# Substitutions in a nanobody against enamine/imine deaminase

The target was enamine/imine deaminase: MSNRINISSGSEWEPKIGYSRAVRIGNQVAVSGTTAPGETLNDQTRAALDTIKAALEEAGASLGDVIRTRMYLRDMSQWEQAALAHGEVFGDIRPATTILEVSSLIDPALLIEIEADAVLS

The starting nanobody, numbered sequentially along its chain, was: QVQLVESGGGLVQAGDSLRLACAASGITGSNYNSGWFRQAPGKEREYIARINGSDGKTYYADSVKGRYTISRDNAKNTAYLQMNSLKPEDTANYYCAARVFTGGGYPGSETVYWGQGTQVTVSS

Predicted complex (target, then binder):
Amino acid sequence: MSNRINISSGSEWEPKIGYSRAVRIGNQVAVSGTTAPGETLNDQTRAALDTIKAALEEAGASLGDVIRTRMYLRDMSQWEQAALAHGEVFGDIRPATTILEVSSLIDPALLIEIEADAVLS
Amino acid sequence: QVQLVESGGGLVQAGDSLRLACAASGITGSNYNSGWFRQAPGKEREYIARINGSDGKTYYADSVKGRYTISRDNAKNTAYLQMNSLKPEDTANYYCAARVFTGGGYPGSETVYWGQGTQVTVSS
Repeated sequence: MSNRINISSGSEWEPKIGYSRAVRIGNQVAVSGTTAPGETLNDQTRAALDTIKAALEEAGASLGDVIRTRMYLRDMSQWEQAALAHGEVFGDIRPATTILEVSSLIDPALLIEIEADAVLS
Repeated sequence: QVQLVESGGGLVQAGDSLRLACAASGITGSNYNSGWFRQAPGKEREYIARINGSDGKTYYADSVKGRYTISRDNAKNTAYLQMNSLKPEDTANYYCAARVFTGGGYPGSETVYWGQGTQVTVSS
């Protein structure tokens, strides 16, 4: 029997385009790409990670369970702002991490999008 | 500016009930989801319950299912957590959260705002 839990954000778009805030199957959790407002890349990174933390907790996990992060940046020249914010959150956890530059995010004001995968023991 | 103010915490005995309130300002209507989290000393923050602003659906962590009820009064812009059959292990600082959907139409464009917390202590 599948032990699947779809965590909803409450957005009307979830049923329309077929996505969830996070999905848990057994001990694995995937958190959808997450953005947040903020003046700087550092601010947006911190806010997005806080949203991811809350989503993980809703799925019964924590930041300590994160094994993978991917950070998608609009401007790679600013990578240290994102990396340092990530390091403040994950300094003791040290997930496998990817940083990439992308041509666009859904809104021009967004500087970063982050996804995360977690595995509970 | 979004602000959340929790109230209703206190010291109670095991088996008692308590009702927490979270008054929101700076946001209205169905624009956000309300949630409750708690943190006991020395432990990780724990999700408790959520109520969606758009459809009123409720969700609960297994640890409190059947004992807690989340509700929302849109006229007062206030979310509530009714806690029944309290146990000493429910002792924690309880935080209200608001998940505000702010994107241009796709997922992940949301911000979580937090209250400052209200302490609940359950004695045996």

All structures and binding outcomes here were predicted by computation, and none came from an assay.

## P107A/G108Q/S109Y/E110K

This CDR3 mutant scored far below the starting design, its parent, and could not be placed reliably on the target. In the parent, Pro107 lay against target Ile17 and Tyr19, Gly108 and Ser109 hydrogen-bonded to target Thr35, and Glu110 formed a salt bridge with target Arg21. Lysine could have repelled that arginine, though any of the substitutions may have contributed.

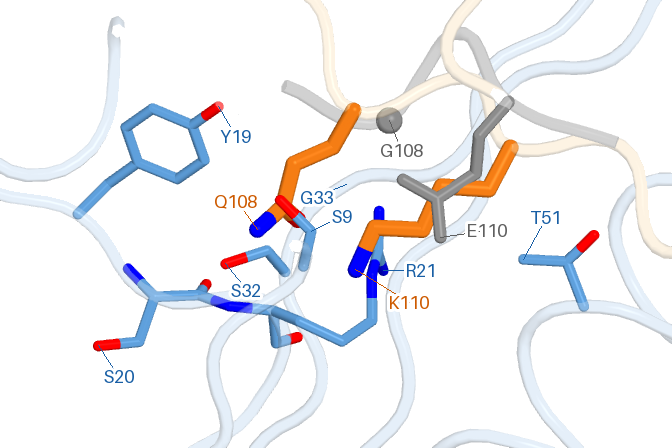
G108Q/E110K on the parent's pose, with old side chains gray, new ones orange, and target residues, including Tyr19 and Arg21, blue. Only one of the repeated predictions is pictured each time, with dashes for its possible hydrogen bonds; the discussion ignores those that don't recur across predictions.

## G105S/Y106R

Predicted affinity increased, and this mutant became the parent. Like the tyrosine it replaced, Arg106 rested against target Ile106, but it added a hydrogen bond to that residue's backbone. Its own backbone bonded to target Trp13, as Gly105's had, while Ser105 only grazed the tryptophan. Arginine's long stem and polar tip may have suited a spot offering both packing and hydrogen bonding.

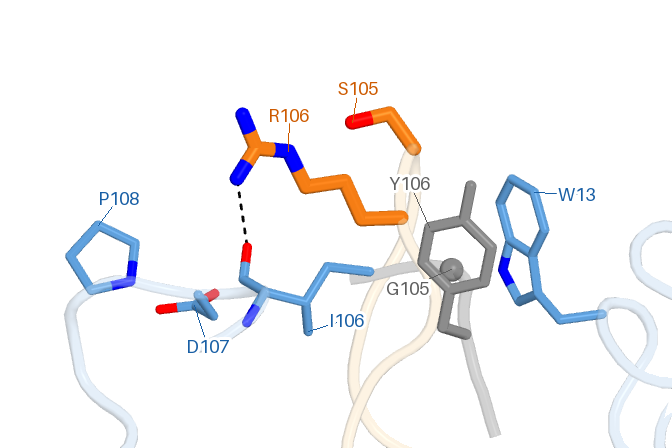
G105S/Y106R near target Trp13, Ile106 and Asp107, with the earlier binder overlaid on the mutant's pose.

## R50H/G104S/S105I/R106N

Computed binding went down sharply, with no dependable pose. The parent's Arg50, in CDR2, paired with target Glu58 and hydrogen-bonded to the backbone of target Ser8. Shorter, mostly neutral histidine probably could not do both, and the other substitutions may have disturbed the loop beside target Trp13.

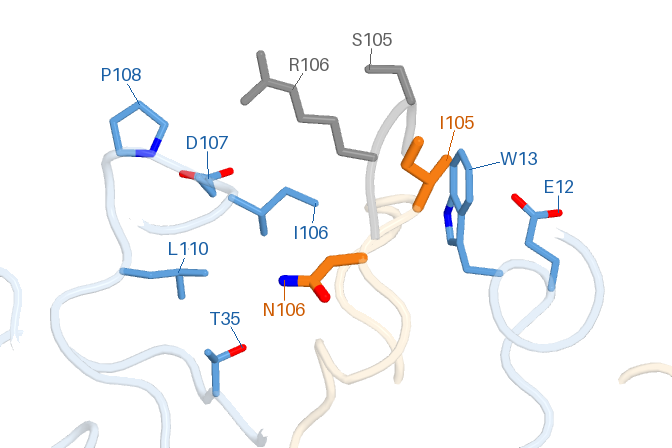
S105I/R106N on the parent's pose, near target Trp13 and Ile106.

## S54D/F101I/R106N/G108R

The mutant scored far below the parent. Asn106 still touched target Ile106 but lost the arginine's hydrogen bonds. Ile101 reached only target Ser11, where phenylalanine had covered Ser9 through Ser11, and binder position 54 remained peripheral. Arg108 gained a salt bridge to target Glu113 and backbone hydrogen bonds to target Thr35, which apparently did not offset the losses.

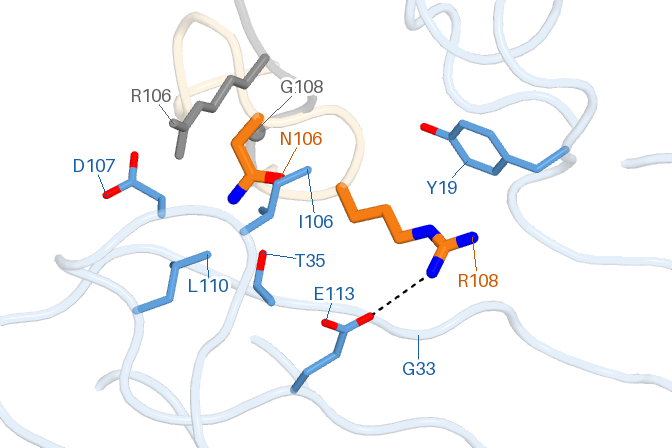
R106N/G108R among target Thr35, Ile106 and Glu113.

## R50H/F101V

Predicted affinity decreased steeply, and the binder's position became uncertain. The substitutions removed the arginine linking target Ser8 and Glu58, along with the ring lying over target Ser9 through Ser11. This mutant alone could not separate the effects.

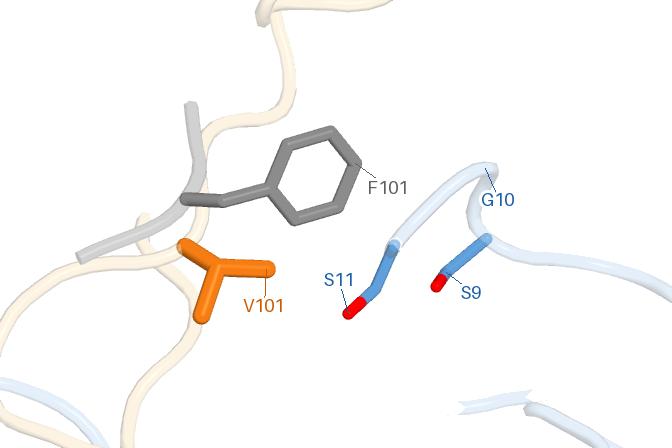
F101V on the parent's pose, beside target Ser9, Gly10 and Ser11.

## R50N/R106H

This pair was predicted to bind much worse and gave no trustworthy pose. Both arginines gave way to shorter side chains, which plausibly lacked the charge to pair with target Glu58 and the reach to bond with the backbone of target Ile106.

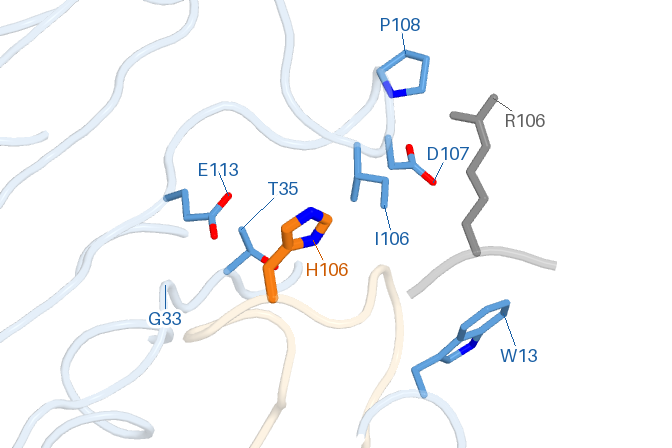
R106H on the parent's pose, near target Trp13, Ile106 and Asp107.

## N52D/R99Y/F101V/G103D

Computed binding went up, and all four substitutions were carried into the new parent. Tyr99 replaced a salt bridge to target Glu58 with a hydrogen bond, Val101 kept only the packing against target Ser11, and Asp52 made no lasting contact. Asp103 even sat near the like-charged target Asp107.

Those contacts did not explain the gain, which may have come from the surrounding loop: Gly104's backbone now bonded to target Trp13, Arg106 lay against target Asp107, and Pro107 met target Tyr19. Valine's presence here also suggested that R50H had been the main problem in R50H/F101V.

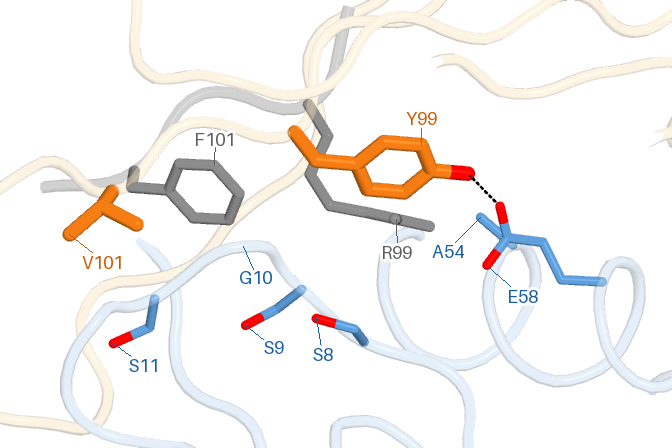
R99Y/F101V with target Ser9, Ser11 and Glu58.

## N31G/R50N/V112G/Y113V

The mutant scored far below its new parent, without a credible pose. Binder Asn31 and Tyr113 had only brushed the target, but Val112 had nestled against target Asp50 and Thr51. Losing that side chain and Arg50's salt bridge seemed the likelier cause.

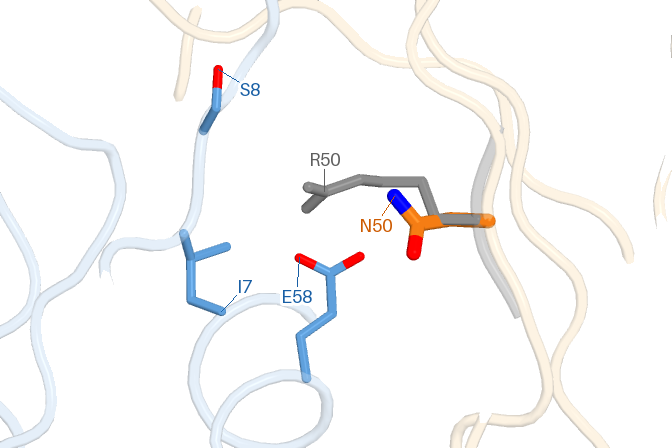
R50N on the parent's pose, near target Ile7, Ser8 and Glu58.

## R50I/V101L/R106S/P107A

Predicted affinity decreased greatly, and no reliable complex emerged. Besides changing Arg50 and Val101, the mutant gave up Arg106, now salt-bridged to target Asp107. It also trimmed Pro107, whose ring had sat among target Trp13, Ile17, Tyr19 and Ile106, a hydrophobic patch that alanine would probably fill less well.

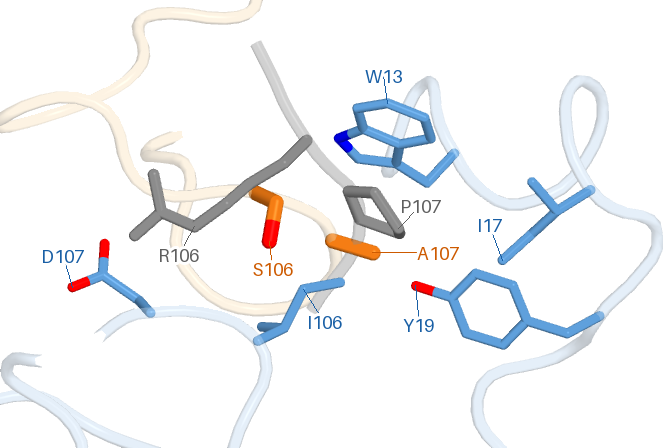
R106S/P107A with target Trp13, Ile17, Tyr19, Ile106 and Asp107.

## V101A/G104K/S105G/P107R

Computed binding went down a long way. Ala101 still touched target Ser11, and Gly105 stayed marginal. Lys104 and Arg107 formed salt bridges with target Asp107 and Glu113, respectively, but Gly104's backbone bond to target Trp13 and the proline's packing disappeared. The new charge pairs were apparently a poor trade for a close-fitting loop.

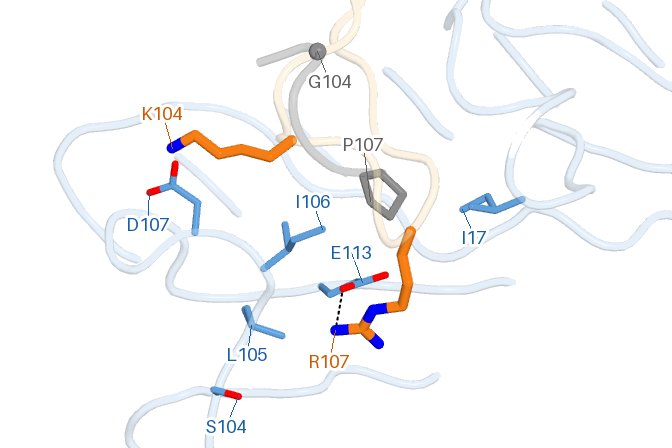
G104K/P107R near target Asp107 and Glu113, with the parent overlaid on the mutant's pose.

## Y99L/P107K

This mutant was predicted to bind far worse, and its placement was unresolved. Leucine had no hydroxyl to offer target Glu58, while lysine brought a charge to the position facing the target's hydrophobic patch. Either could have been responsible.

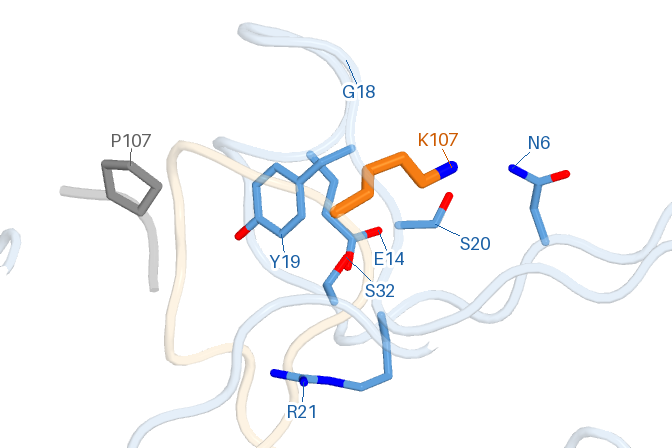
P107K on the parent's pose, with target Glu14, Tyr19 and Arg21.

## N33I/K57S

The mutant scored about level with the parent and was not carried forward. Ile33, in CDR1, leaned on target Ser9, which asparagine had only skimmed, and neither residue at binder position 57 held a steady contact. Both sites appeared tolerant of these substitutions.

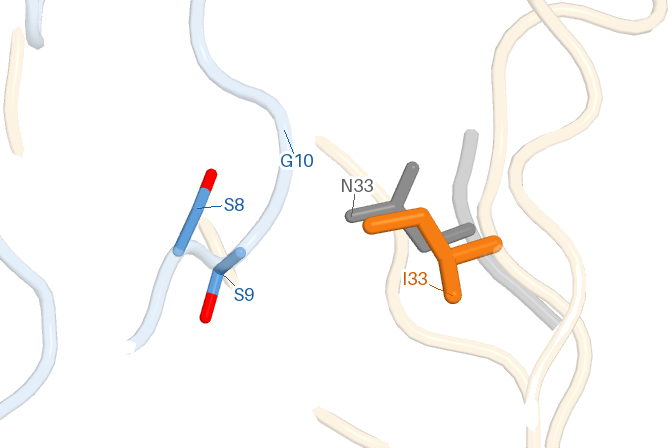
N33I beside target Ser8, Ser9 and Gly10.

## Y99K/G104S/S105T/G108L

Predicted affinity decreased sharply, leaving no convincing pose. The parent's Gly104 and Gly108 had bonded through their backbones to target Trp13 and Thr35, respectively. Added side chains may have reshaped that loop, although replacing Tyr99, a partner of target Glu58, could also have mattered.

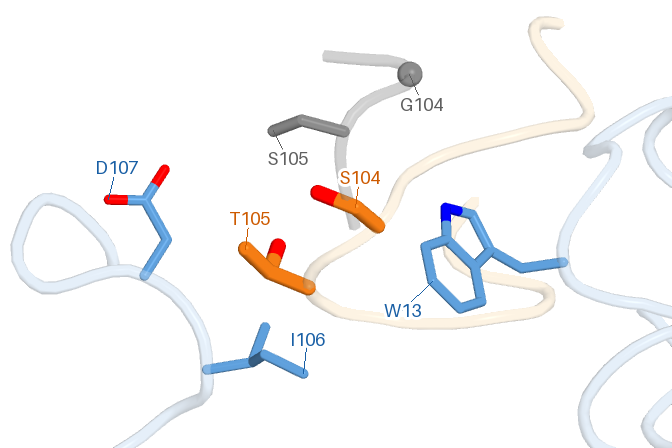
G104S/S105T on the parent's pose, near target Trp13, Ile106 and Asp107.

## G108P/E110D

The pair scored far below the parent and could not be positioned with confidence. Glu110 had stretched past target Ser9 and Ser11 to bond with Tyr19 and Arg21, so aspartate may have been too short despite keeping the charge. Proline, rigid and lacking an amide hydrogen, may have disrupted the backbone bond to target Thr35.

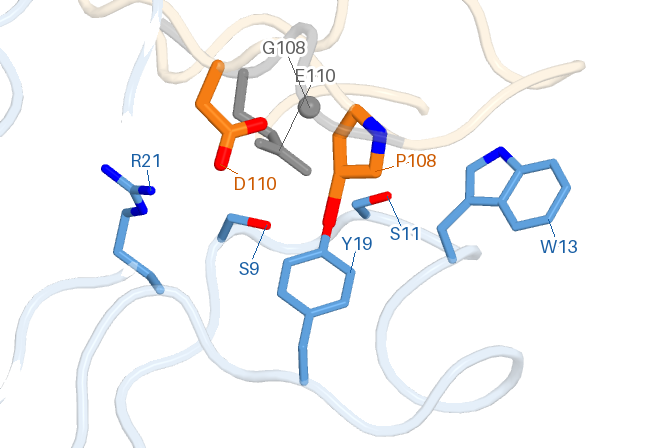
G108P/E110D with target Ser11, Tyr19 and Arg21.

## R50E/V101L

Computed binding went down heavily, with no settled pose. Reversing the charge at binder position 50 probably turned attraction to target Glu58 into repulsion. The effect of a bulkier leucine beside target Ser11 could not be separated from this.

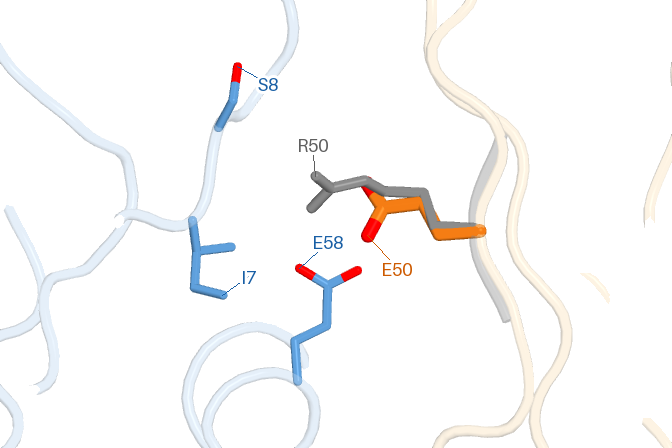
R50E on the parent's pose, near target Ser8 and Glu58.

## S105G/V112I

This mutant was predicted to bind much worse. Gly105 gained backbone hydrogen bonds to target Ser11 and Trp13. Ile112 still touched target Thr51 but lost valine's backbone bond to it and the contact with target Asp50. Binder Thr111 also lost its bond to Thr51, and Pro107 its packing against target Ile106. A small shift may have spread along the loop, though the contacts only partly explained so large a drop.

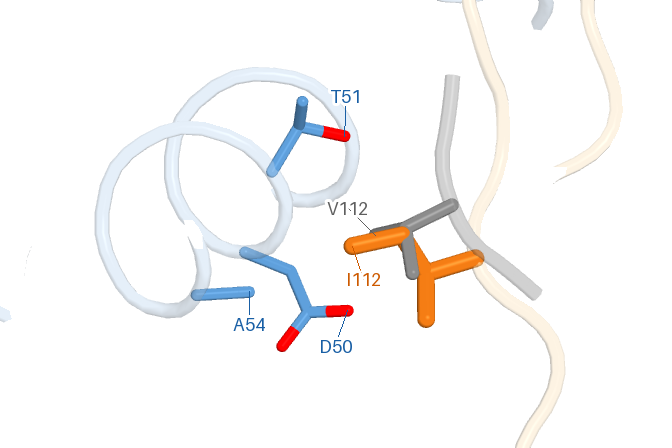
V112I beside target Asp50, Thr51 and Ala54.

## The resulting design

The best design combined G105S/Y106R with N52D/R99Y/F101V/G103D: QVQLVESGGGLVQAGDSLRLACAASGITGSNYNSGWFRQAPGKEREYIARIDGSDGKTYYADSVKGRYTISRDNAKNTAYLQMNSLKPEDTANYYCAAYVVTDGSRPGSETVYWGQGTQVTVSS

It scored far above the start, and its interface was predicted with moderate confidence.

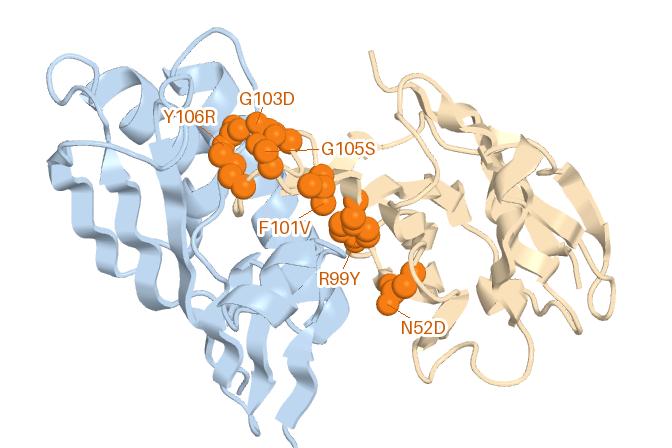
The whole final complex, with the target pale blue, the binder pale orange, and side chains that differ from the start as orange spheres.

## What the predictions favored

Against the target's helix, the predictions favored long, positive Arg50 bridging target Glu58 and Ser8, with Tyr99 also donating a hydrogen bond to Glu58. Framework Phe37, Arg45 and Tyr47 met target Glu57, and Trp114 met target Asp50, though none was varied.

In CDR3, they favored Arg106 against target Ile106 and Asp107, compact Pro107 in the hydrophobic patch, Glu110 reaching target Tyr19 and Arg21, and Thr111 and Val112 against target Thr51. Glycines at binder positions 104 and 108 supplied backbone hydrogen bonds.

The predictions argued against replacing Arg50, putting a positive charge at binder position 107, enlarging those glycines, or assuming that conservative substitutions at 110 and 112 were safe. Because every mutant carried several substitutions, these preferences were inferred from combinations, and in those, preserving the loop's fit appeared to matter more than adding salt bridges.